# A nanobody against a Nakamurella ABM domain-containing protein

A tryptophan on one of the target's strands, with an aspartate and a tyrosine nearby, marks the site in question. The target is an ABM domain-containing protein from Nakamurella, and the binder is a nanobody (VHH). All structures are computed, and each mutation's effect is inferred from the predicted interface, not measured.

Target sequence: MTGSGPRDVTYRRWRLRPGVPAEAVRDLLRARIAPHYRTLDPAVELDLEQLQDAAAVLAIARWPDRTSYDRATQGPAYQAWLEAYRPILDEWDRLVEFETEWFTRGLL

Starting nanobody: QVQLQESGGGLVQAGGSLRLSCAASGSDRRFYKMGWYRQAPGKQREFVAISRGGRTDYAGSVKGRFTISRDNAKNTVYLQMNSLEPEDTAVYYCNVGDSTPEYWGQGTQVTVSA

In silico complex, binder last:
Amino acid sequence: MTGSGPRDVTYRRWRLRPGVPAEAVRDLLRARIAPHYRTLDPAVELDLEQLQDAAAVLAIARWPDRTSYDRATQGPAYQAWLEAYRPILDEWDRLVEFETEWFTRGLL
Amino acid sequence: QVQLQESGGGLVQAGGSLRLSCAASGSDRRFYKMGWYRQAPGKQREFVAISRGGRTDYAGSVKGRFTISRDNAKNTVYLQMNSLEPEDTAVYYCNVGDSTPEYWGQGTQVTVSA
């Protein structure tokens, strides 16, 4: 239970490539993606859900607020963070293919 | 505060071409993802093209006709639209971001006449 205000949330739907189990995507998220994001903002919350009616997963990122995000994503430290993230994203792209995305902001 | 400025929309006849531009300003950020979406009257906003970490992805309906490119030094994304069809008529929006909430432009109208 955090004391943060409303969160900005990013939803991304990814199709699983043929033969790829959702568990492989989960394992990559746990082993590489989530630890990398914690170096940017330790309060970021990542989640992964499998669609029941499609070979796809829903990746969810919840951020504590816009101000924290704006501060964390500026300057050379953030650029270095992005470069280090690239090989992790290459692994991700071998498992899934992007379909769509949308964004919400909590009202509470 | 990130601000997006879209340009390049207009009226064009079927078979014609347009080039949309979107410049991001208001911070030193280099955005991991820059992309284009569109919304036709009475329809939901739909994905058109994205450039993400050196990769590009296109909606099936525009593949082969549209090309996304970016100039990281200018923090600008482009959409070259060739072989335009009346079905491409929409307000085109650029957005930028990464795994976090994105910033959207105000949109630029593209109208393709038969």
């Amino acid at each position: 239970m955090t004391g943060s205000g409303p969160r900005d949330v990013t939803y991304r739907r990814w199709r699983l490539r043929p033969g790829v189990p959702a568990e492989a995507v989960r394992d990559l998220l746990r082993a590489r993606i989530a630890p990398h994001y914690r170096t940017l903002d330790p309060a970021v919350e990542l989640d992964l859900e499998q669609l029941q009616d499609a070979a796809a997963v829903l990746a969810i990122a919840r951020w504590p607020d816009r101000t924290s995000y704006d501060r964390a994503t500026q300057g050379p430290a953030y650029q270095a963070w992005l470069e280090a993230y690239r090989p992790i994203l290459d692994e991700w792209d071998r498992l899934v293919e992007f379909e769509t995305e949308w964004f919400t902001r909590g009202l509470l | 505060q990130v601000q997006l400025q879209e340009s390049g929309g207009g009226l064009v006849q079927a078979g014609g071409s347009l080039r949309l531009s979107c410049a991001a300003s208001g911070s030193d950020r280099r955005f991991y993802k820059m992309g284009w979406y569109r919304q036709a009257p009475g329809k939901q906003r739909e994905f058109v093209a994205i450039s993400r970490g050196g990769r590009t992805d296109y909606a099936g309906s525009v593949k082969g006709r549209f090309t996304i490119s970016r100039d990281n030094a200018k923090n600008t994304v482009y959409l070259q639209m060739n072989s335009l069809e009346p079905e491409d008529t929409a307000v085109y929006y650029c957005n930028v971001g990464d795994s976090t909430p994105e910033y959207w432009g105000q949109g630029t109208q593209v109208t393709v006449s038969a």

Numbering runs sequentially along each chain, not by an antibody scheme. All mutations are in the binder. Each mutant is built on and compared with the baseline, the best design so far.

## R to W at position 29, R to F at position 52, P to N at position 101

This mutant is predicted to bind worse, and cannot be placed reliably on the target. In the baseline, binder R29 (CDR1) hydrogen-bonds to the backbone of target T73, and binder P101 (CDR3) rests on target D8 and W63. Binder R52 (CDR2) lies against target W14 and pairs with D93. Phenylalanine cannot keep that salt bridge, though any of the mutations could be responsible.

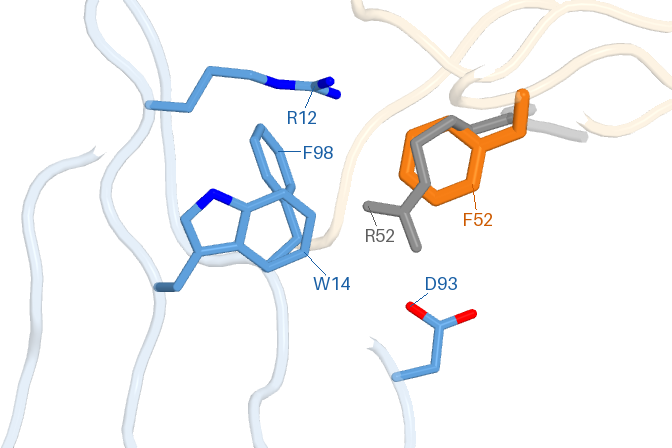
R to F at position 52 near target W14 and D93, with the old side chain gray, the new one orange and target residues blue. Each close-up shows one of several predicted models, with close polar atoms joined by dashes; the description keeps to bonds found in a majority of the models.

## K to R at position 33

The mutation is predicted to be damaging, and leaves the binding mode uncertain. Binder K33 (CDR1) forms a salt bridge with target E101, close to the like charge of target R12. Arginine keeps the positive charge, so these contacts do not explain the result.

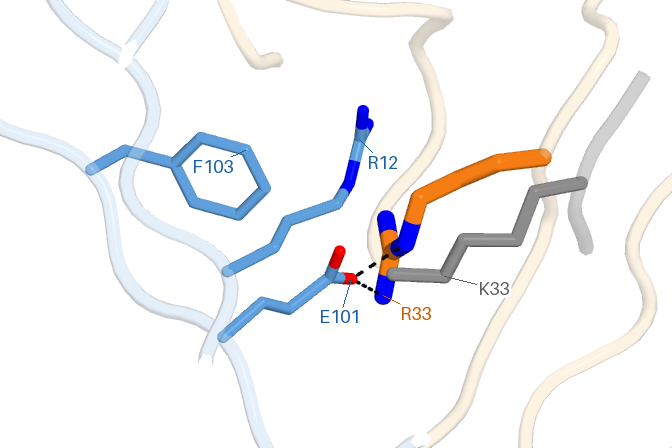
K to R at position 33, with target R12, E101 and F103.

## R to L at position 52, G to D at position 53, D to N at position 98

Predicted binding is worse, with no dependable complex. Leucine gives up the salt bridge to target D93, and the new aspartate adds charge at a CDR2 position with no steady contact. Asparagine neutralizes binder D98 (CDR3), which hydrogen-bonds to target Y69 and Y78. Their effects cannot be separated.

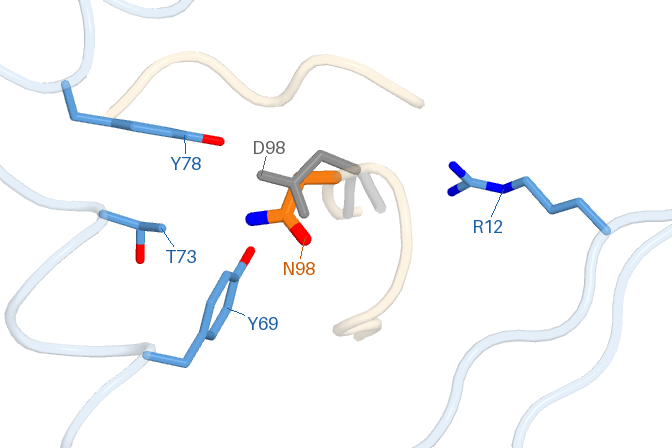
D to N at position 98, overlaid on the baseline pose, with target Y69, T73 and Y78.

## S to K at position 99

Lysine here is predicted to be damaging, and the nanobody finds no convincing placement. Binder S99 (CDR3) sits against target Y37, hydrogen-bonding to it and, through the backbone, to target T10. A long, charged side chain probably does not fit this close quarter.

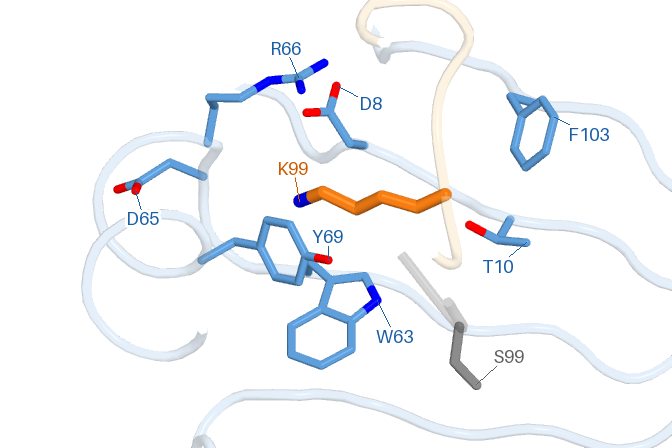
S to K at position 99, overlaid on the baseline pose, with target T10, W63, R66 and Y69.

## R to Y at position 29, I to G at position 50, S to R at position 99

This combination is predicted to bind worse, and its pose is unresolved. It replaces the arginine beside target T73 and removes the CDR2 side chain resting on target F98. It also puts another long cation at binder position 99, which may be enough to explain the loss.

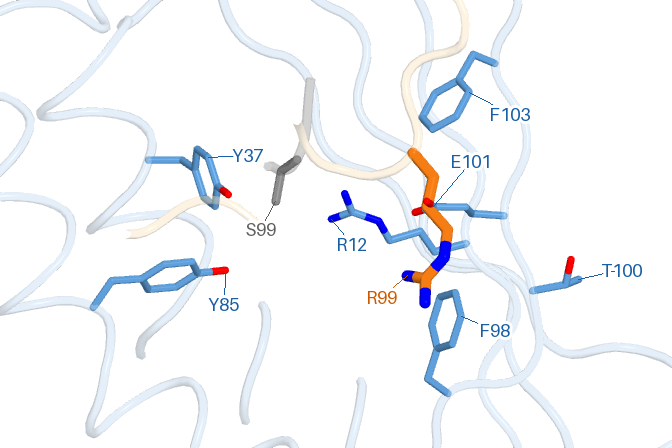
S to R at position 99, overlaid on the baseline pose, with target R12, Y37 and E101.

## R to Y at position 30, T to N at position 100, P to L at position 101

Together these are predicted to be damaging, with no trustworthy pose. Binder R30 (CDR1) only grazes the target, whereas binder T100 and P101 both lean on target W63. Polar asparagine may suit that ring poorly, and losing proline may loosen CDR3.

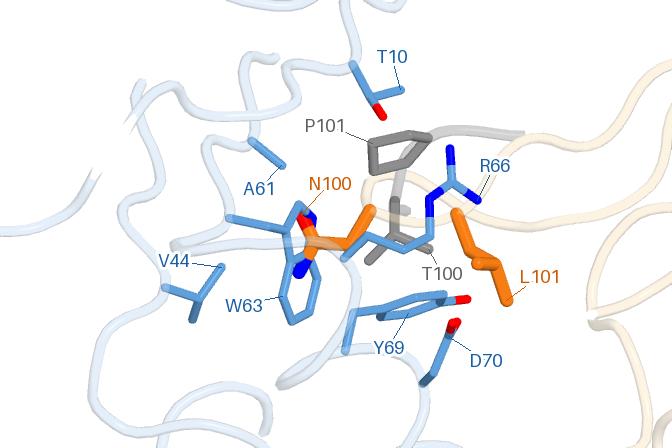
T to N at position 100 and P to L at position 101, overlaid on the baseline pose, with target W63, R66 and Y69.

## T to M at position 100, P to F at position 101, E to P at position 102

These CDR3 mutations are predicted to be tolerated, and the baseline stays. Binder M100 extends from target W63 to A61 and Y69, while binder F101 lies against target D8, D65, R66 and Y69. Proline at binder position 102 gains a backbone hydrogen bond to target R66 but loses the salt bridge to R12. Gains and losses may roughly cancel.

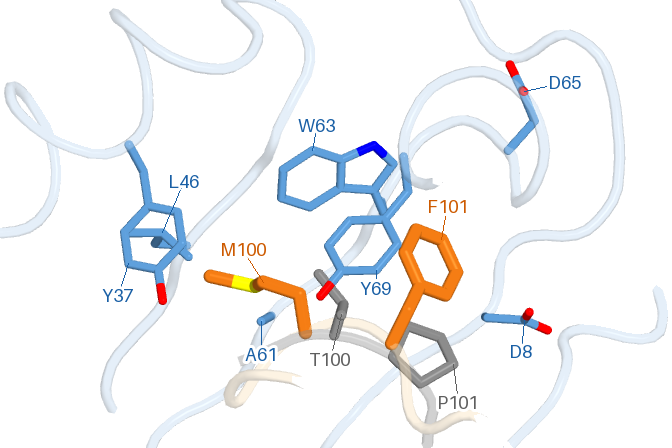
T to M at position 100 and P to F at position 101, with target D8, W63 and Y69.

## Y to F at position 103

Predicted binding is about the same, so the mutation is not kept. Binder Y103 (CDR3) lies on target R66 and hydrogen-bonds to D70. Phenylalanine lacks the hydroxyl and only brushes D70, suggesting that this bond matters little.

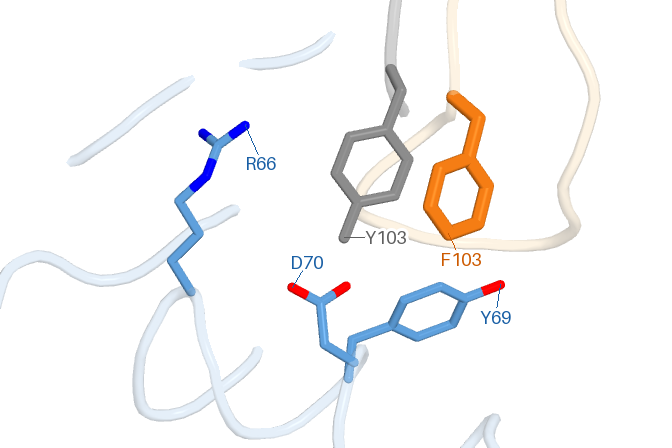
Y to F at position 103, with target R66, Y69 and D70.

## K to R at position 33, S to G at position 99, T to I at position 100

This mutant is predicted to bind better and becomes the baseline. Binder G99 makes backbone hydrogen bonds to target T10, W63 and Y69. Binder I100 spreads across target D8, W63 and Y69, where threonine packed only against W63. Glycine plausibly lets the loop settle closer, with isoleucine supplying nonpolar surface for the rings.

Binder R33 has the same charged neighbours as lysine did. Since it is predicted to be damaging alone, the gain probably comes from the CDR3 mutations or depends on them.

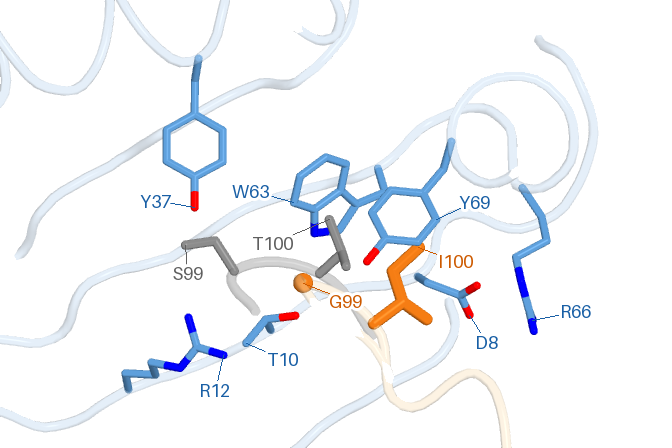
S to G at position 99 and T to I at position 100, with target T10, W63 and Y69.

## D to A at position 98

Alanine is predicted to be advantageous and is carried forward. Binder position 98 loses its hydrogen bond to target Y78, but still packs there, keeps its backbone bond to Y69 and now touches T73. A methyl group may suit this aromatic niche better than a carboxylate, which is costly to strip of water.

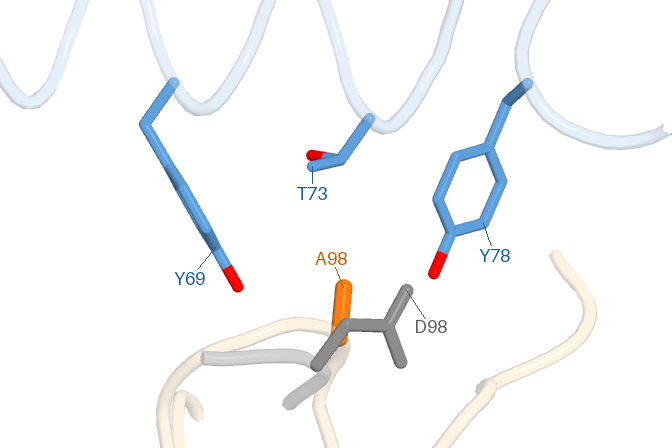
D to A at position 98, with target Y69, T73 and Y78.

## R to L at position 30, Y to I at position 32, P to V at position 101

The mutant is predicted to bind far worse, and cannot be positioned with confidence. Binder R30 has little contact to lose, but binder Y32 (CDR1) rests on target L82, and binder P101 on target F103. Losing the tyrosine's reach or the proline's rigidity could each contribute.

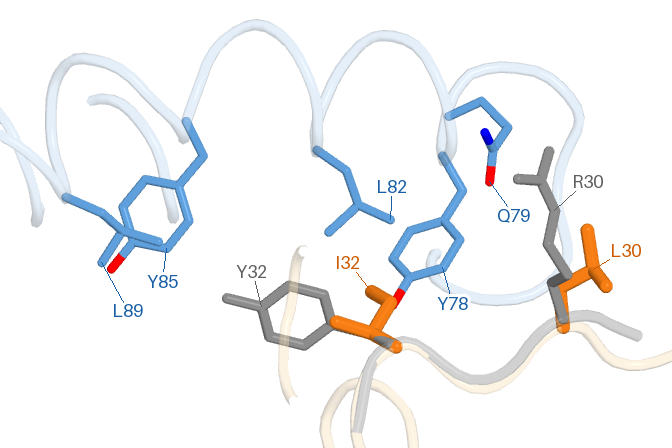
R to L at position 30 and Y to I at position 32, overlaid on the baseline pose, with target Y78, Q79 and L82.

## A to G at position 98

Glycine is predicted to be strongly damaging. The backbone bond to target Y69 survives, but packing against target T73 and Y78 disappears and the nanobody shifts. The methyl group probably both fills the niche and restrains the loop.

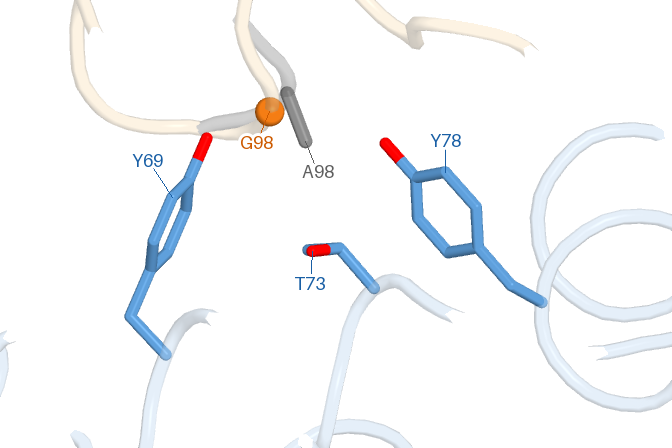
A to G at position 98, with target Y69, T73 and Y78.

## R to H at position 29

Predicted binding is far worse, and no reliable pose emerges. In this baseline, binder R29 lies against Q74 in a target loop. Shorter, mostly neutral histidine may be unable to reach across, though that contact alone hardly accounts for so large a loss.

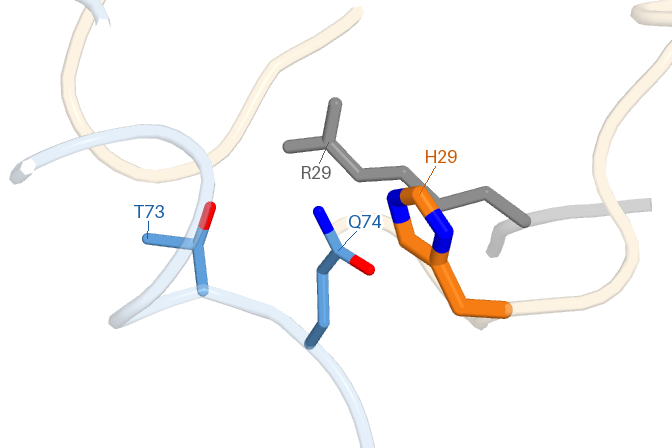
R to H at position 29, with target T73 and Q74.

## I to Q at position 50, G to D at position 54, E to M at position 102

This mutant is predicted to bind far better and becomes the baseline. Binder D54 (CDR2) forms a salt bridge with target R86, where glycine had no steady contact. Binder E102 hydrogen-bonded to target Y69 but sat near negatively charged D70. Methionine removes that likely repulsion, lies against target R66 and D70, and hydrogen-bonds to R66 through its backbone.

Binder Q50, like the isoleucine, makes only marginal contact. Elsewhere, binder R29 gains a salt bridge to target D70, and binder R52 regains one to D93. Better charge matching is a plausible cause, but no single mutation can be credited.

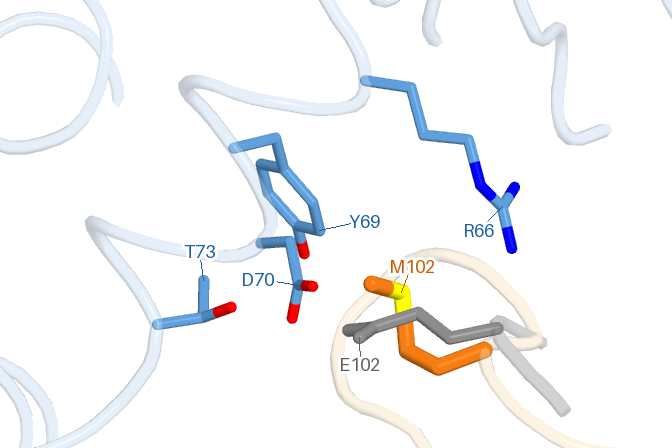
E to M at position 102, with target R66, Y69 and D70.

## D to G at position 57, Y to V at position 58, M to S at position 102

The combination is predicted to bind worse. Glycine gives up most of the contact between binder D57 (CDR2) and target F98, while neighbouring position 58 is peripheral either way. Binder S102 hydrogen-bonds to target R66 but lacks methionine's packing, and binder R29 loses its bonds to target D70 and T73. Any of these losses may contribute.

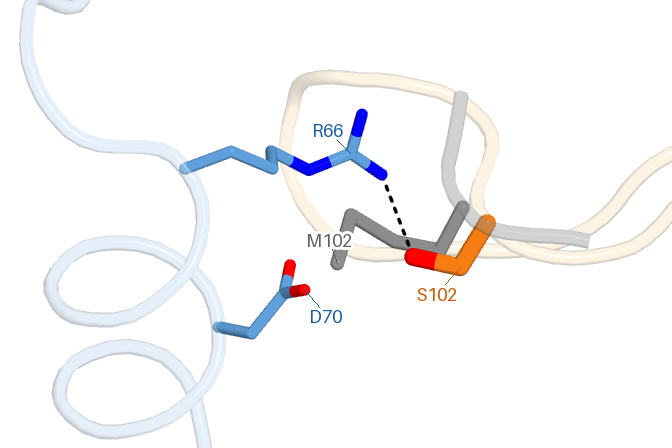
M to S at position 102, with target R66 and D70.

## Y to G at position 32

Removing this side chain is predicted to be severely damaging. Binder Y32 covers target Y78 and L82, which glycine scarcely reaches. The ring appears to anchor CDR1 on this hydrophobic helix face.

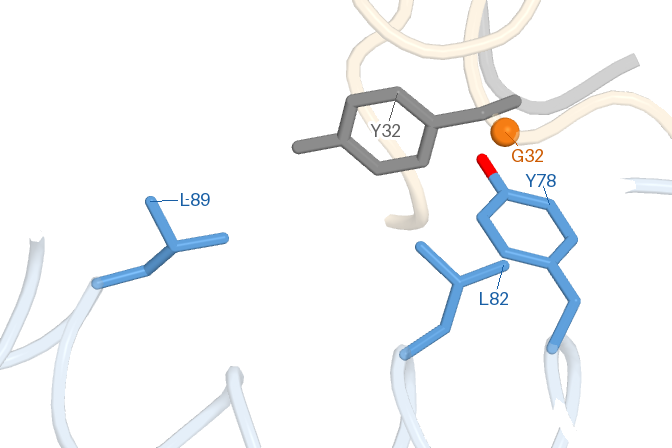
Y to G at position 32, with target Y78, L82 and L89.

## The final design

The best design carries K to R at position 33, I to Q at 50, G to D at 54, D to A at 98, S to G at 99, T to I at 100 and E to M at 102. It is predicted to bind far better than the starting nanobody, with a confidently modelled interface.

Final sequence: QVQLQESGGGLVQAGGSLRLSCAASGSDRRFYRMGWYRQAPGKQREFVAQSRGDRTDYAGSVKGRFTISRDNAKNTVYLQMNSLEPEDTAVYYCNVGAGIPMYWGQGTQVTVSA

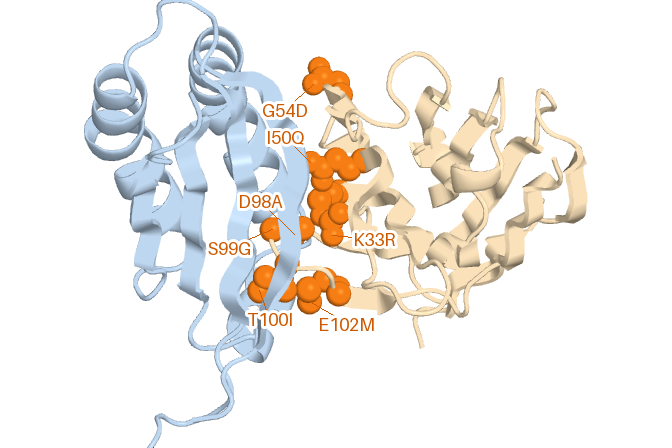
The final complex, with the target pale blue, the binder pale orange and the side chains that differ from the start as orange spheres.

## What the target wants

The predictions favor a close-fitting, uncharged stretch of CDR3 against target W63, Y69 and T73. That means alanine at binder position 98, glycine at 99 and a hydrophobic side chain such as isoleucine at 100. Methionine at 102 suits target R66 and D70. In CDR1, they favor tyrosine at 32 over target Y78 and L82, and arginine at 29 beside target D70, T73 and Q74.

Complementary charges surround this core: binder R33 meets target E101, binder R52 and R55 meet target D93, and binder D54 meets target R86. Evidence for these pairs, and for positions 99, 100 and 102, comes mostly from modelled contacts and combined mutations.

The predictions argue against long cations at binder position 99, aspartate or glycine at 98, histidine at 29, loss of the ring at 32 and, less certainly, an acidic side chain next to target D70.